# Side-chain recognition in a minibinder to peptidase M15A

The target was peptidase M15A, a bacterial protein from a family of zinc-dependent peptidases.

Target sequence: MSLIEYKLKSAWPKSRYPNISFDEWACSHSGRCVVDKDFLDRLQALRTKLGFPLIITSGYRSETHPVEAKKKKLGAHTTGKAVDIKISGAKAWELLMSCSEFGFTGIGLKQTGDMDSRFIHLDTMTEGEGFPRPWVWTY

The starting design, a helical minibinder of 73 residues: QKKLKKEDEEELEEEMEEFLEMLEKEDPNRELFAFIKPALRKNVKTKKQLKEFIKAFQEIMEMYNGERRRKKQ

Here is the predicted structure of the unmutated complex.
Amino acid sequence: MSLIEYKLKSAWPKSRYPNISFDEWACSHSGRCVVDKDFLDRLQALRTKLGFPLIITSGYRSETHPVEAKKKKLGAHTTGKAVDIKISGAKAWELLMSCSEFGFTGIGLKQTGDMDSRFIHLDTMTEGEGFPRPWVWTY
Amino acid sequence: QKKLKKEDEEELEEEMEEFLEMLEKEDPNRELFAFIKPALRKNVKTKKQLKEFIKAFQEIMEMYNGERRRKKQ
Repeated sequence: MSLIEYKLKSAWPKSRYPNISFDEWACSHSGRCVVDKDFLDRLQALRTKLGFPLIITSGYRSETHPVEAKKKKLGAHTTGKAVDIKISGAKAWELLMSCSEFGFTGIGLKQTGDMDSRFIHLDTMTEGEGFPRPWVWTY
Repeated sequence: QKKLKKEDEEELEEEMEEFLEMLEKEDPNRELFAFIKPALRKNVKTKKQLKEFIKAFQEIMEMYNGERRRKKQ
């Protein structure tokens, strides 16, 4: 079992995740910080390969998060196996060229409209978890 | 009706093939292409869906190529 909850910011494993913070990962609604170790290891490895900061706008979401509470089926963010990254332009292309190497199975693209609103969703969900995968979609 | 639907499917396949050829050309390591090709074929069933993907990919790909040209100068 690879799920770990960090109840205190001071317990965050900075040496393992030097480029991902407790504050970025924790649910913006509940403040809970649940990590799937395999997923976050893959995300850190992607960040390391790319060599530029990833602006994480959403990591873990508790089921009480307003976005999740509206759904008939809880989304990938409630598992700790999904991330939304604010990114556009050339860096978004570099991210896409690298991400399959690290085993991401779901890629969501918000790459039209306002530049400041653009993001890419990455997850490692599986068909056994009820998500058709591999899958790529647009918003 | 059936003939028209088959012609639409042939047009979709032709447009999909053109898009995938463009992606393959822009992805020298083939890592993105190897993921995207089967995922797009599994997901995209209409010309409207394909146009949405083309729009998303074209914008980021064009910005990437523009940046590469400036770096070469």

The site on the target comprised a helix bearing Ala92, Trp93, Leu96 and Met97, neighboring strands bearing Ile107, Leu109 and Trp135 to Thr138, and loops bearing Gln111, Arg133 and Pro134. The binder faced this largely nonpolar surface with its second and third helices. All structures and outcomes here were computed, and none was measured in an assay. Each variant carried one replacement and was compared with the parent, the best design up to that point.

1. Isoleucine 60 to threonine. In the binder's third helix, Ile60 lay against the target's Gly89, Ala92, Trp93 and Gln111. Predicted binding was essentially unchanged, and the starting design remained the parent. Thr60 kept the contacts with Gly89, Ala92 and Trp93 but no longer reached Gln111. Threonine branches at the beta carbon as isoleucine does, and that shared shape probably preserved enough of the fit.

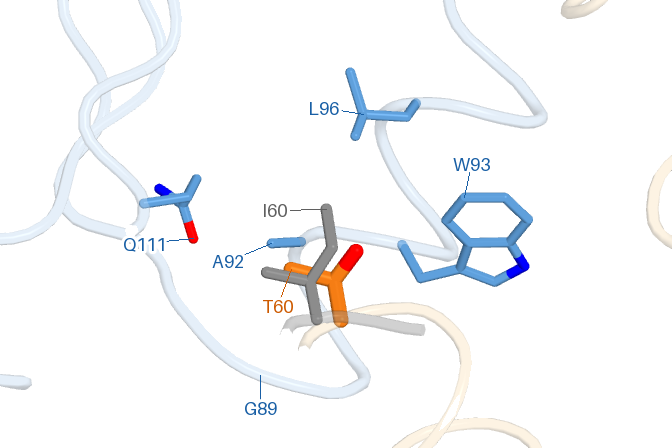
Isoleucine 60 to threonine near the target's Gly89, Ala92, Trp93 and Gln111, with the old side chain gray, the new one orange and target residues blue. Dashes in these pictures mark polar contacts in a single prediction; the text counts only contacts that most of the models share.

2. Glutamate 52 to arginine. Glu52, also in the third helix, only grazed the target's Thr138. The variant was predicted to bind about as well as the parent and was not kept. Arg52 formed a hydrogen bond to Thr138. Such a bond at the edge of an interface competes with water, which may be why it brought no advantage.

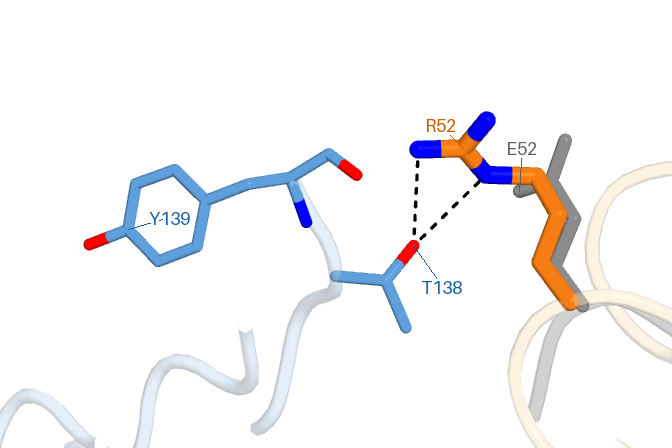
Glutamate 52 to arginine beside the target's Thr138 and Tyr139.

3. Glutamate 59 to tryptophan. From the third helix, Glu59 formed a salt bridge with the target's Arg118. The replacement was predicted to impair binding severely and was discarded. No reliable binding arrangement emerged, so the contacts of Trp59 were unknown. The loss of the charge pair, the bulk of the indole ring, or both could have been responsible.

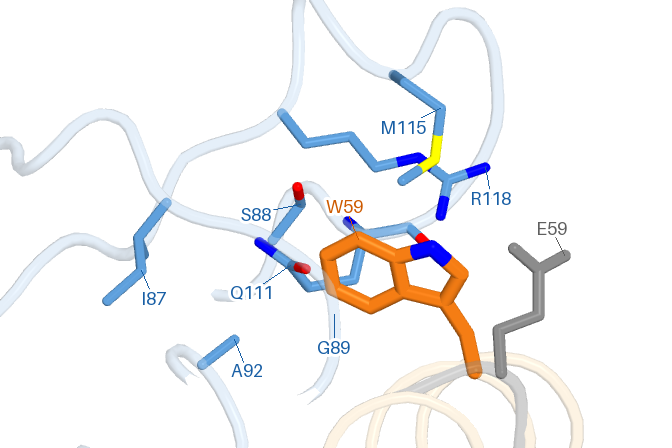
Glutamate 59 to tryptophan, overlaid on the parent's pose near the target's Gln111, Met115 and Arg118.

4. Glutamate 62 to valine. Glu62 of the third helix had no consistent contact with the target. Predicted binding stayed about level, and the parent was retained. Val62 made no lasting contact either, suggesting that a nonpolar group offered little where it had no surface to cover.

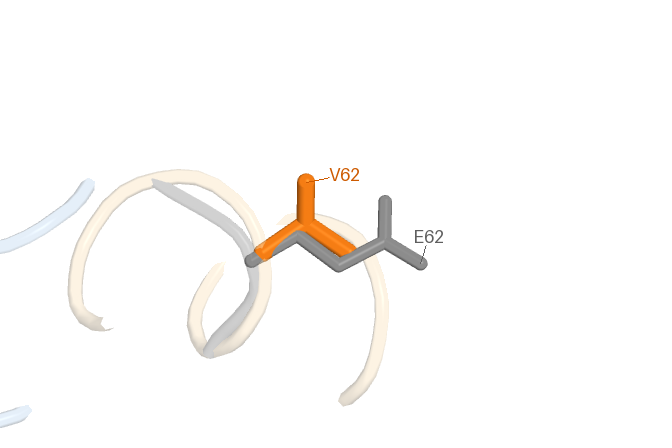
Glutamate 62 to valine, with no target residue near enough to be drawn.

5. Leucine 32 to threonine. Leu32, in the binder's second helix, rested on Trp93 and Leu96 of the target helix. This variant was a far poorer predicted binder and was dropped. It could not be placed on the target with confidence. Threonine is shorter and more polar than leucine, and probably covered this hydrophobic patch less well.

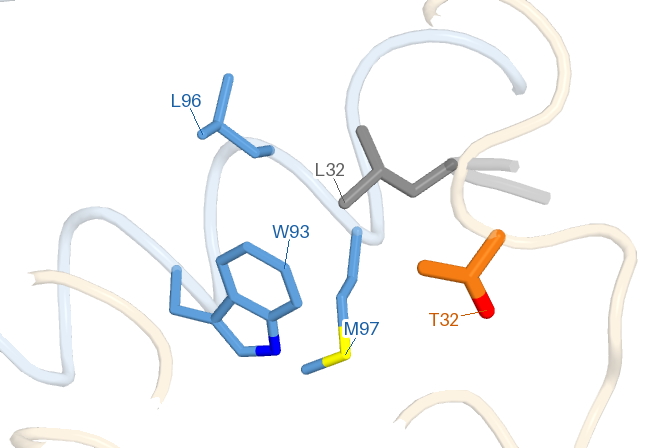
Leucine 32 to threonine, overlaid on the parent's pose by the target's Trp93, Leu96 and Met97.

6. Isoleucine 60 to lysine. The parent's Ile60 touched Gly89, Ala92, Trp93 and Gln111 of the target. Predicted binding was much weaker, so isoleucine stayed. The model gave no dependable pose. Lysine would have brought a long chain and a positive charge into mostly nonpolar surroundings, presumably a greater burden than the small, neutral hydroxyl of threonine.

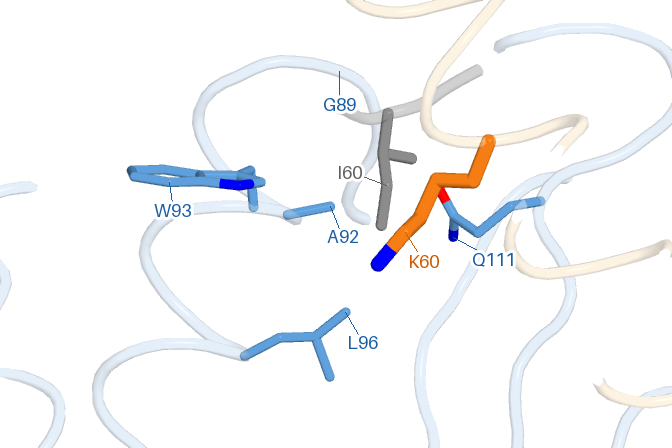
Isoleucine 60 to lysine near the target's Ala92, Trp93, Leu96 and Gln111.

7. Isoleucine 60 to histidine. This replacement again concerned the binder side chain lying against the target's Ala92 and Trp93. The variant was predicted to bind far worse and was set aside. Its position on the target was uncertain. A flat, polar imidazole ring may have fitted poorly in a space that had accepted the compact, branched isoleucine and threonine.

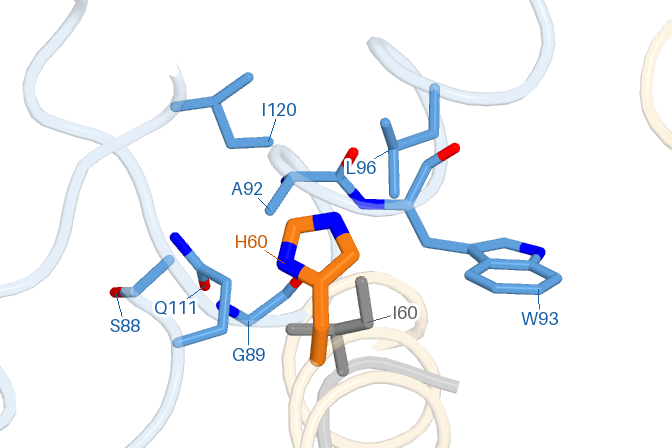
Isoleucine 60 to histidine, overlaid on the parent's pose near the target's Gly89, Ala92, Trp93 and Gln111.

8. Lysine 42 to methionine. Lys42 of the second helix formed a salt bridge with the target's Glu127, hydrogen-bonded to the backbone of Arg133 and lay along Trp135. Predicted binding was far weaker, and the parent stood. No well-defined complex was obtained. Methionine resembles the hydrocarbon stem of lysine but lacks its charged amino group, so the polar interactions at the tip were probably what mattered.

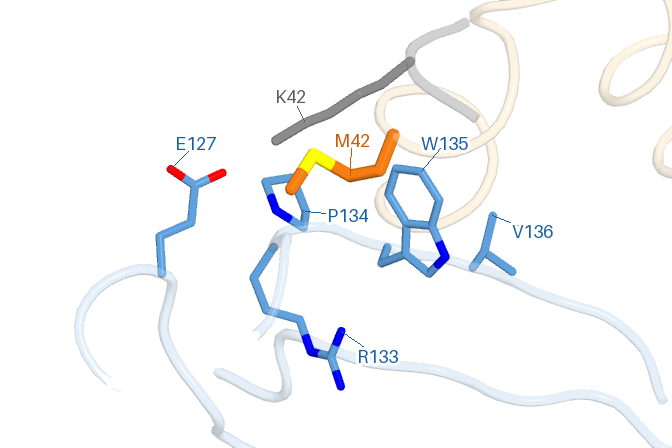
Lysine 42 to methionine, overlaid on the parent's pose by the target's Glu127, Arg133 and Trp135.

9. Asparagine 43 to glutamate. Asn43, in the second helix, touched the target's Trp135 and hydrogen-bonded to the backbone of Val136. The replacement was predicted to impair binding greatly and was not adopted. The variant had no reliable pose. An asparagine amide can both donate and accept hydrogen bonds, whereas the longer, charged glutamate side chain can only accept them, a likely disadvantage beside the target's backbone carbonyls.

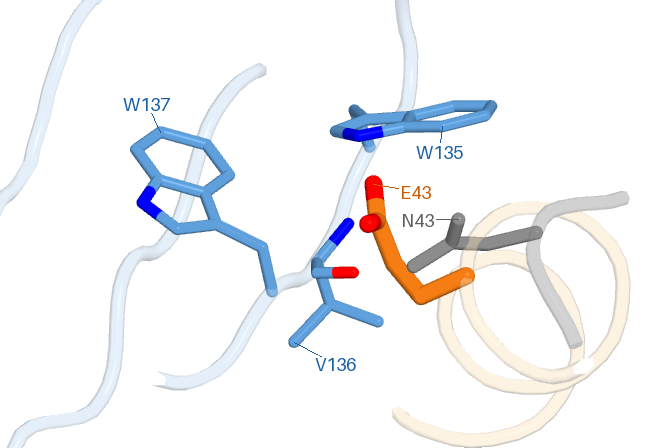
Asparagine 43 to glutamate, overlaid on the parent's pose along the target's Trp135, Val136 and Trp137.

10. Proline 38 to tryptophan. Pro38 sat in the second helix without any persistent contact with the target. Predicted binding was much stronger, and this variant became the parent. Trp38 lay against the target's Pro134, and the binder shifted on the site. The binder's Pro28, Asn29 and Asn43 gained contacts with the target's Trp93, Met97 and Pro132, respectively. Meanwhile Ala39 left the target's Trp135, Leu40 left Val136, and Asn43 gave up its hydrogen bond to the Val136 backbone. Aromatic rings pack well on proline rings, and removing a proline may also have steadied the binder's helix. These effects could not be separated from that of the shift.

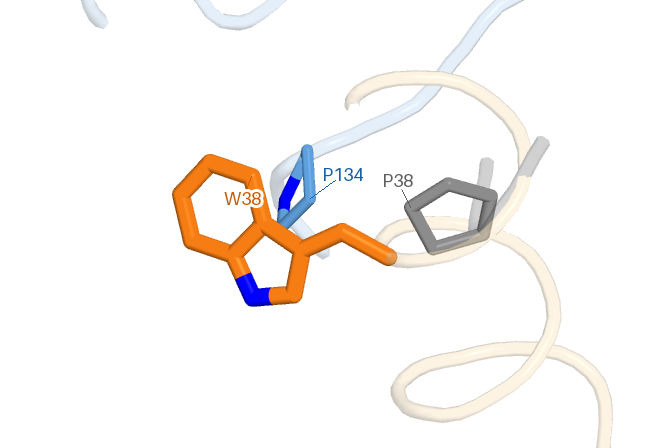
Proline 38 to tryptophan beside the target's Pro134.

11. Isoleucine 60 to alanine. In the shifted pose, Ile60 sat among the target's Trp93, Leu96 and Leu109. The variant was a much poorer predicted binder than the Trp38 parent and was rejected. No trustworthy pose was found. A lone methyl group probably left this hydrophobic space underfilled. Threonine, tolerated earlier, was larger than alanine and had been examined only before the shift.

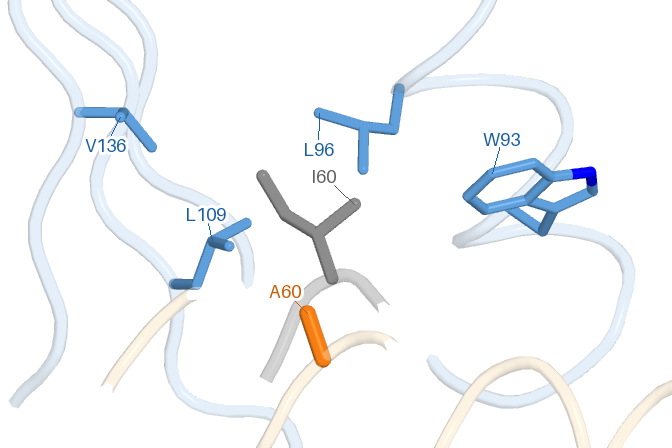
Isoleucine 60 to alanine, overlaid on the parent's pose among the target's Trp93, Leu96 and Leu109.

12. Phenylalanine 53 to methionine. Phe53 of the third helix lay on the target's Trp135 and Val136. The replacement was predicted to improve binding and was carried forward with Trp38 as the new parent. Met53 touched the same residues as phenylalanine had. Elsewhere, the binder's Ala39 and Gln49 came into contact with Trp135, and Lys42 gained a salt bridge with Glu127, a pairing also seen in the starting design. The slimmer, flexible methionine may have let both helices settle closer to the target strand while keeping its surface covered.

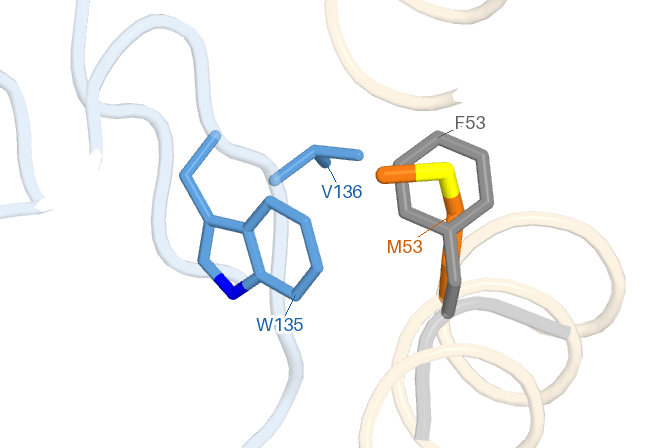
Phenylalanine 53 to methionine against the target's Trp135 and Val136.

13. Asparagine 29 to serine. Asn29, in the loop before the second helix, rested against the target's Met97. The variant was predicted to bind worse, so asparagine was retained. Ser29 merely brushed Met97. The shorter side chain apparently lacked the reach for this contact, suggesting that a polar residue could contribute through its size as well as through hydrogen bonding.

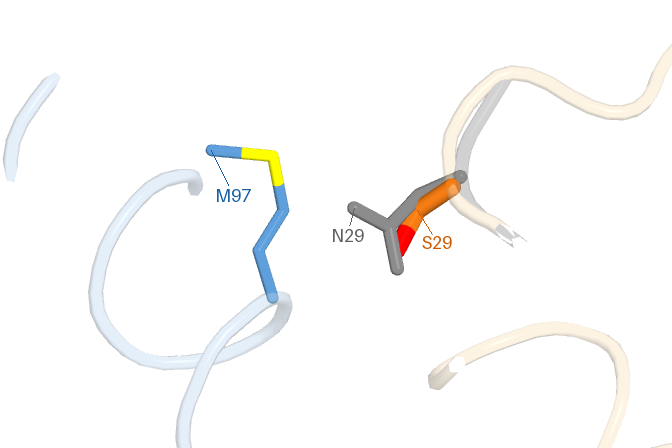
Asparagine 29 to serine next to the target's Met97.

14. Isoleucine 60 to alanine, now in the parent carrying Trp38 and Met53. Ile60 still contacted the target's Trp93, Leu96 and Leu109. Predicted binding was again far weaker, and the parent was unchanged. Once more the binder could not be positioned reliably. The gain from Met53 evidently did not offset the loss of hydrophobic bulk here.

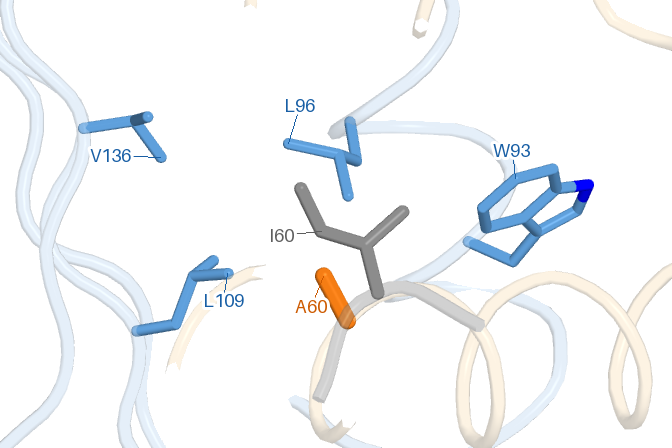
Isoleucine 60 to alanine, overlaid on the Met53 parent's pose near the target's Trp93, Leu96 and Leu109.

15. Leucine 32 to threonine, also in the parent carrying Trp38 and Met53. Leu32 lay on the target's Trp93 and Leu96, as it had at the start. The replacement was predicted to impair binding, though less drastically than in variant 5, and was not kept. Thr32 held on to Trp93 but lost Leu96. The binder's Phe35 gained a contact with Val136, but Pro28 parted from Trp93, Asn29 parted from Met97, and the salt bridge from Lys42 to Glu127 disappeared. Leucine thus seemed to help seat its neighbors, and the improved parent may have been better able to absorb its loss.

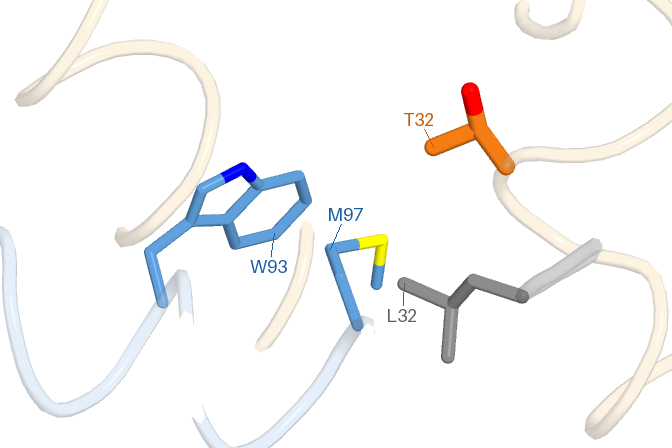
Leucine 32 to threonine by the target's Trp93 and Met97, with the parent overlaid on the variant's pose.

16. Leucine 50 to methionine. Leu50, in the third helix, had no regular contact with the target. This variant was predicted to bind much worse and was discarded. It yielded no dependable complex, a result that interface contacts did not explain. One possibility was disturbed packing within the binder itself.

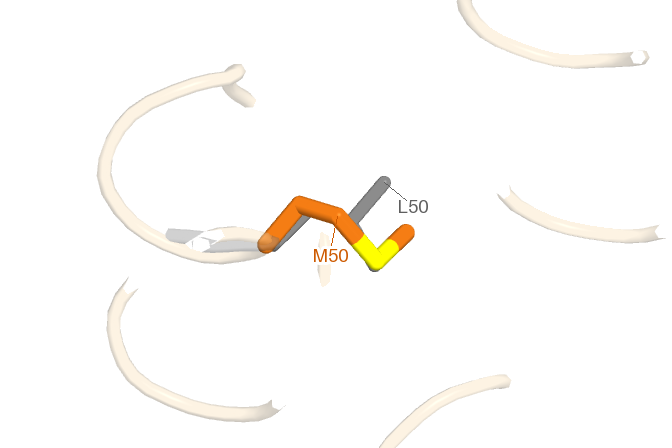
Leucine 50 to methionine, with no target residue close enough to appear.

17. Alanine 39 to isoleucine. Ala39 of the second helix sat against the target's Pro134 and Trp135. Predicted binding was far weaker, and alanine stayed. Ile39 kept those contacts and added Val136, while the binder's Lys42 came to touch Pro134. However, Phe35 lost the target's Trp135 and Asn43 lost Pro132. The branched side chain probably crowded a close approach between helix and target, so its added contact came at the expense of the surrounding fit.

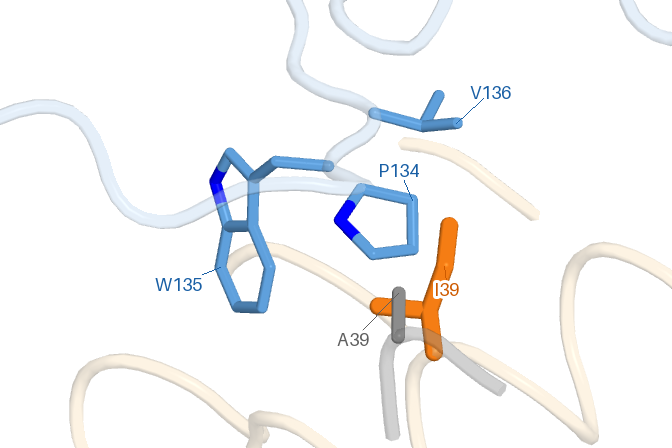
Alanine 39 to isoleucine against the target's Pro134, Trp135 and Val136.

The best design overall was variant 12, which combined proline 38 to tryptophan with phenylalanine 53 to methionine. It was a far better predicted binder than the starting design, and its interface was modelled with confidence.

Final sequence: QKKLKKEDEEELEEEMEEFLEMLEKEDPNRELFAFIKWALRKNVKTKKQLKEMIKAFQEIMEMYNGERRRKKQ

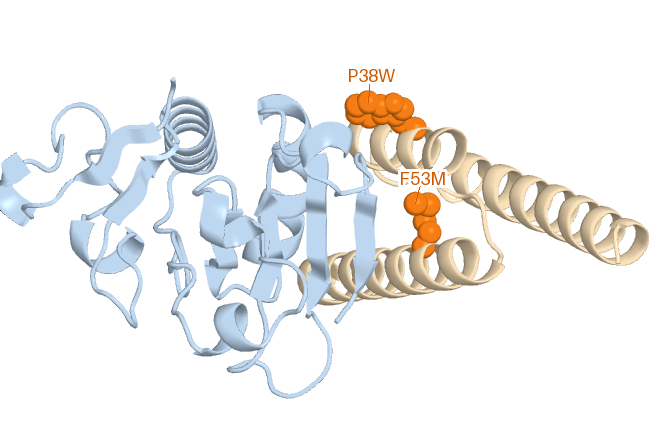
The whole final complex, with the target pale blue, the binder pale orange and the side chains that differ from the start shown as orange spheres.

Against this target, the predictions favored well-fitted hydrophobic cover in two regions. Around the target's Trp93 and Leu96, they favored aliphatic side chains, leucine at binder position 32 and isoleucine at 60, with Asn29 reaching Met97 at the edge. Along the target's Pro134 to Val136, they favored a large aromatic ring at 38, a small residue at 39 and a flexible nonpolar chain at 53. Phe35, Met63 and Tyr64 of the binder also lay in the final interface but were never varied.

The favored polar groups were a positive charge at binder position 42, paired with the target's Glu127, an amide at 43 beside the backbone of Arg133 and Pro134, and glutamate at 59, which finally hydrogen-bonded to the backbone of Gln111. These were tested only in the starting design, each with a single replacement.

The predictions argued against shortening the side chains at 29 and 32, placing lysine, histidine or alanine at 60, adding branched bulk at 39, and exchanging Leu50 for methionine, even though it lay outside the interface. A new peripheral hydrogen bond at 52 and a nonpolar group out of reach at 62 brought no predicted benefit.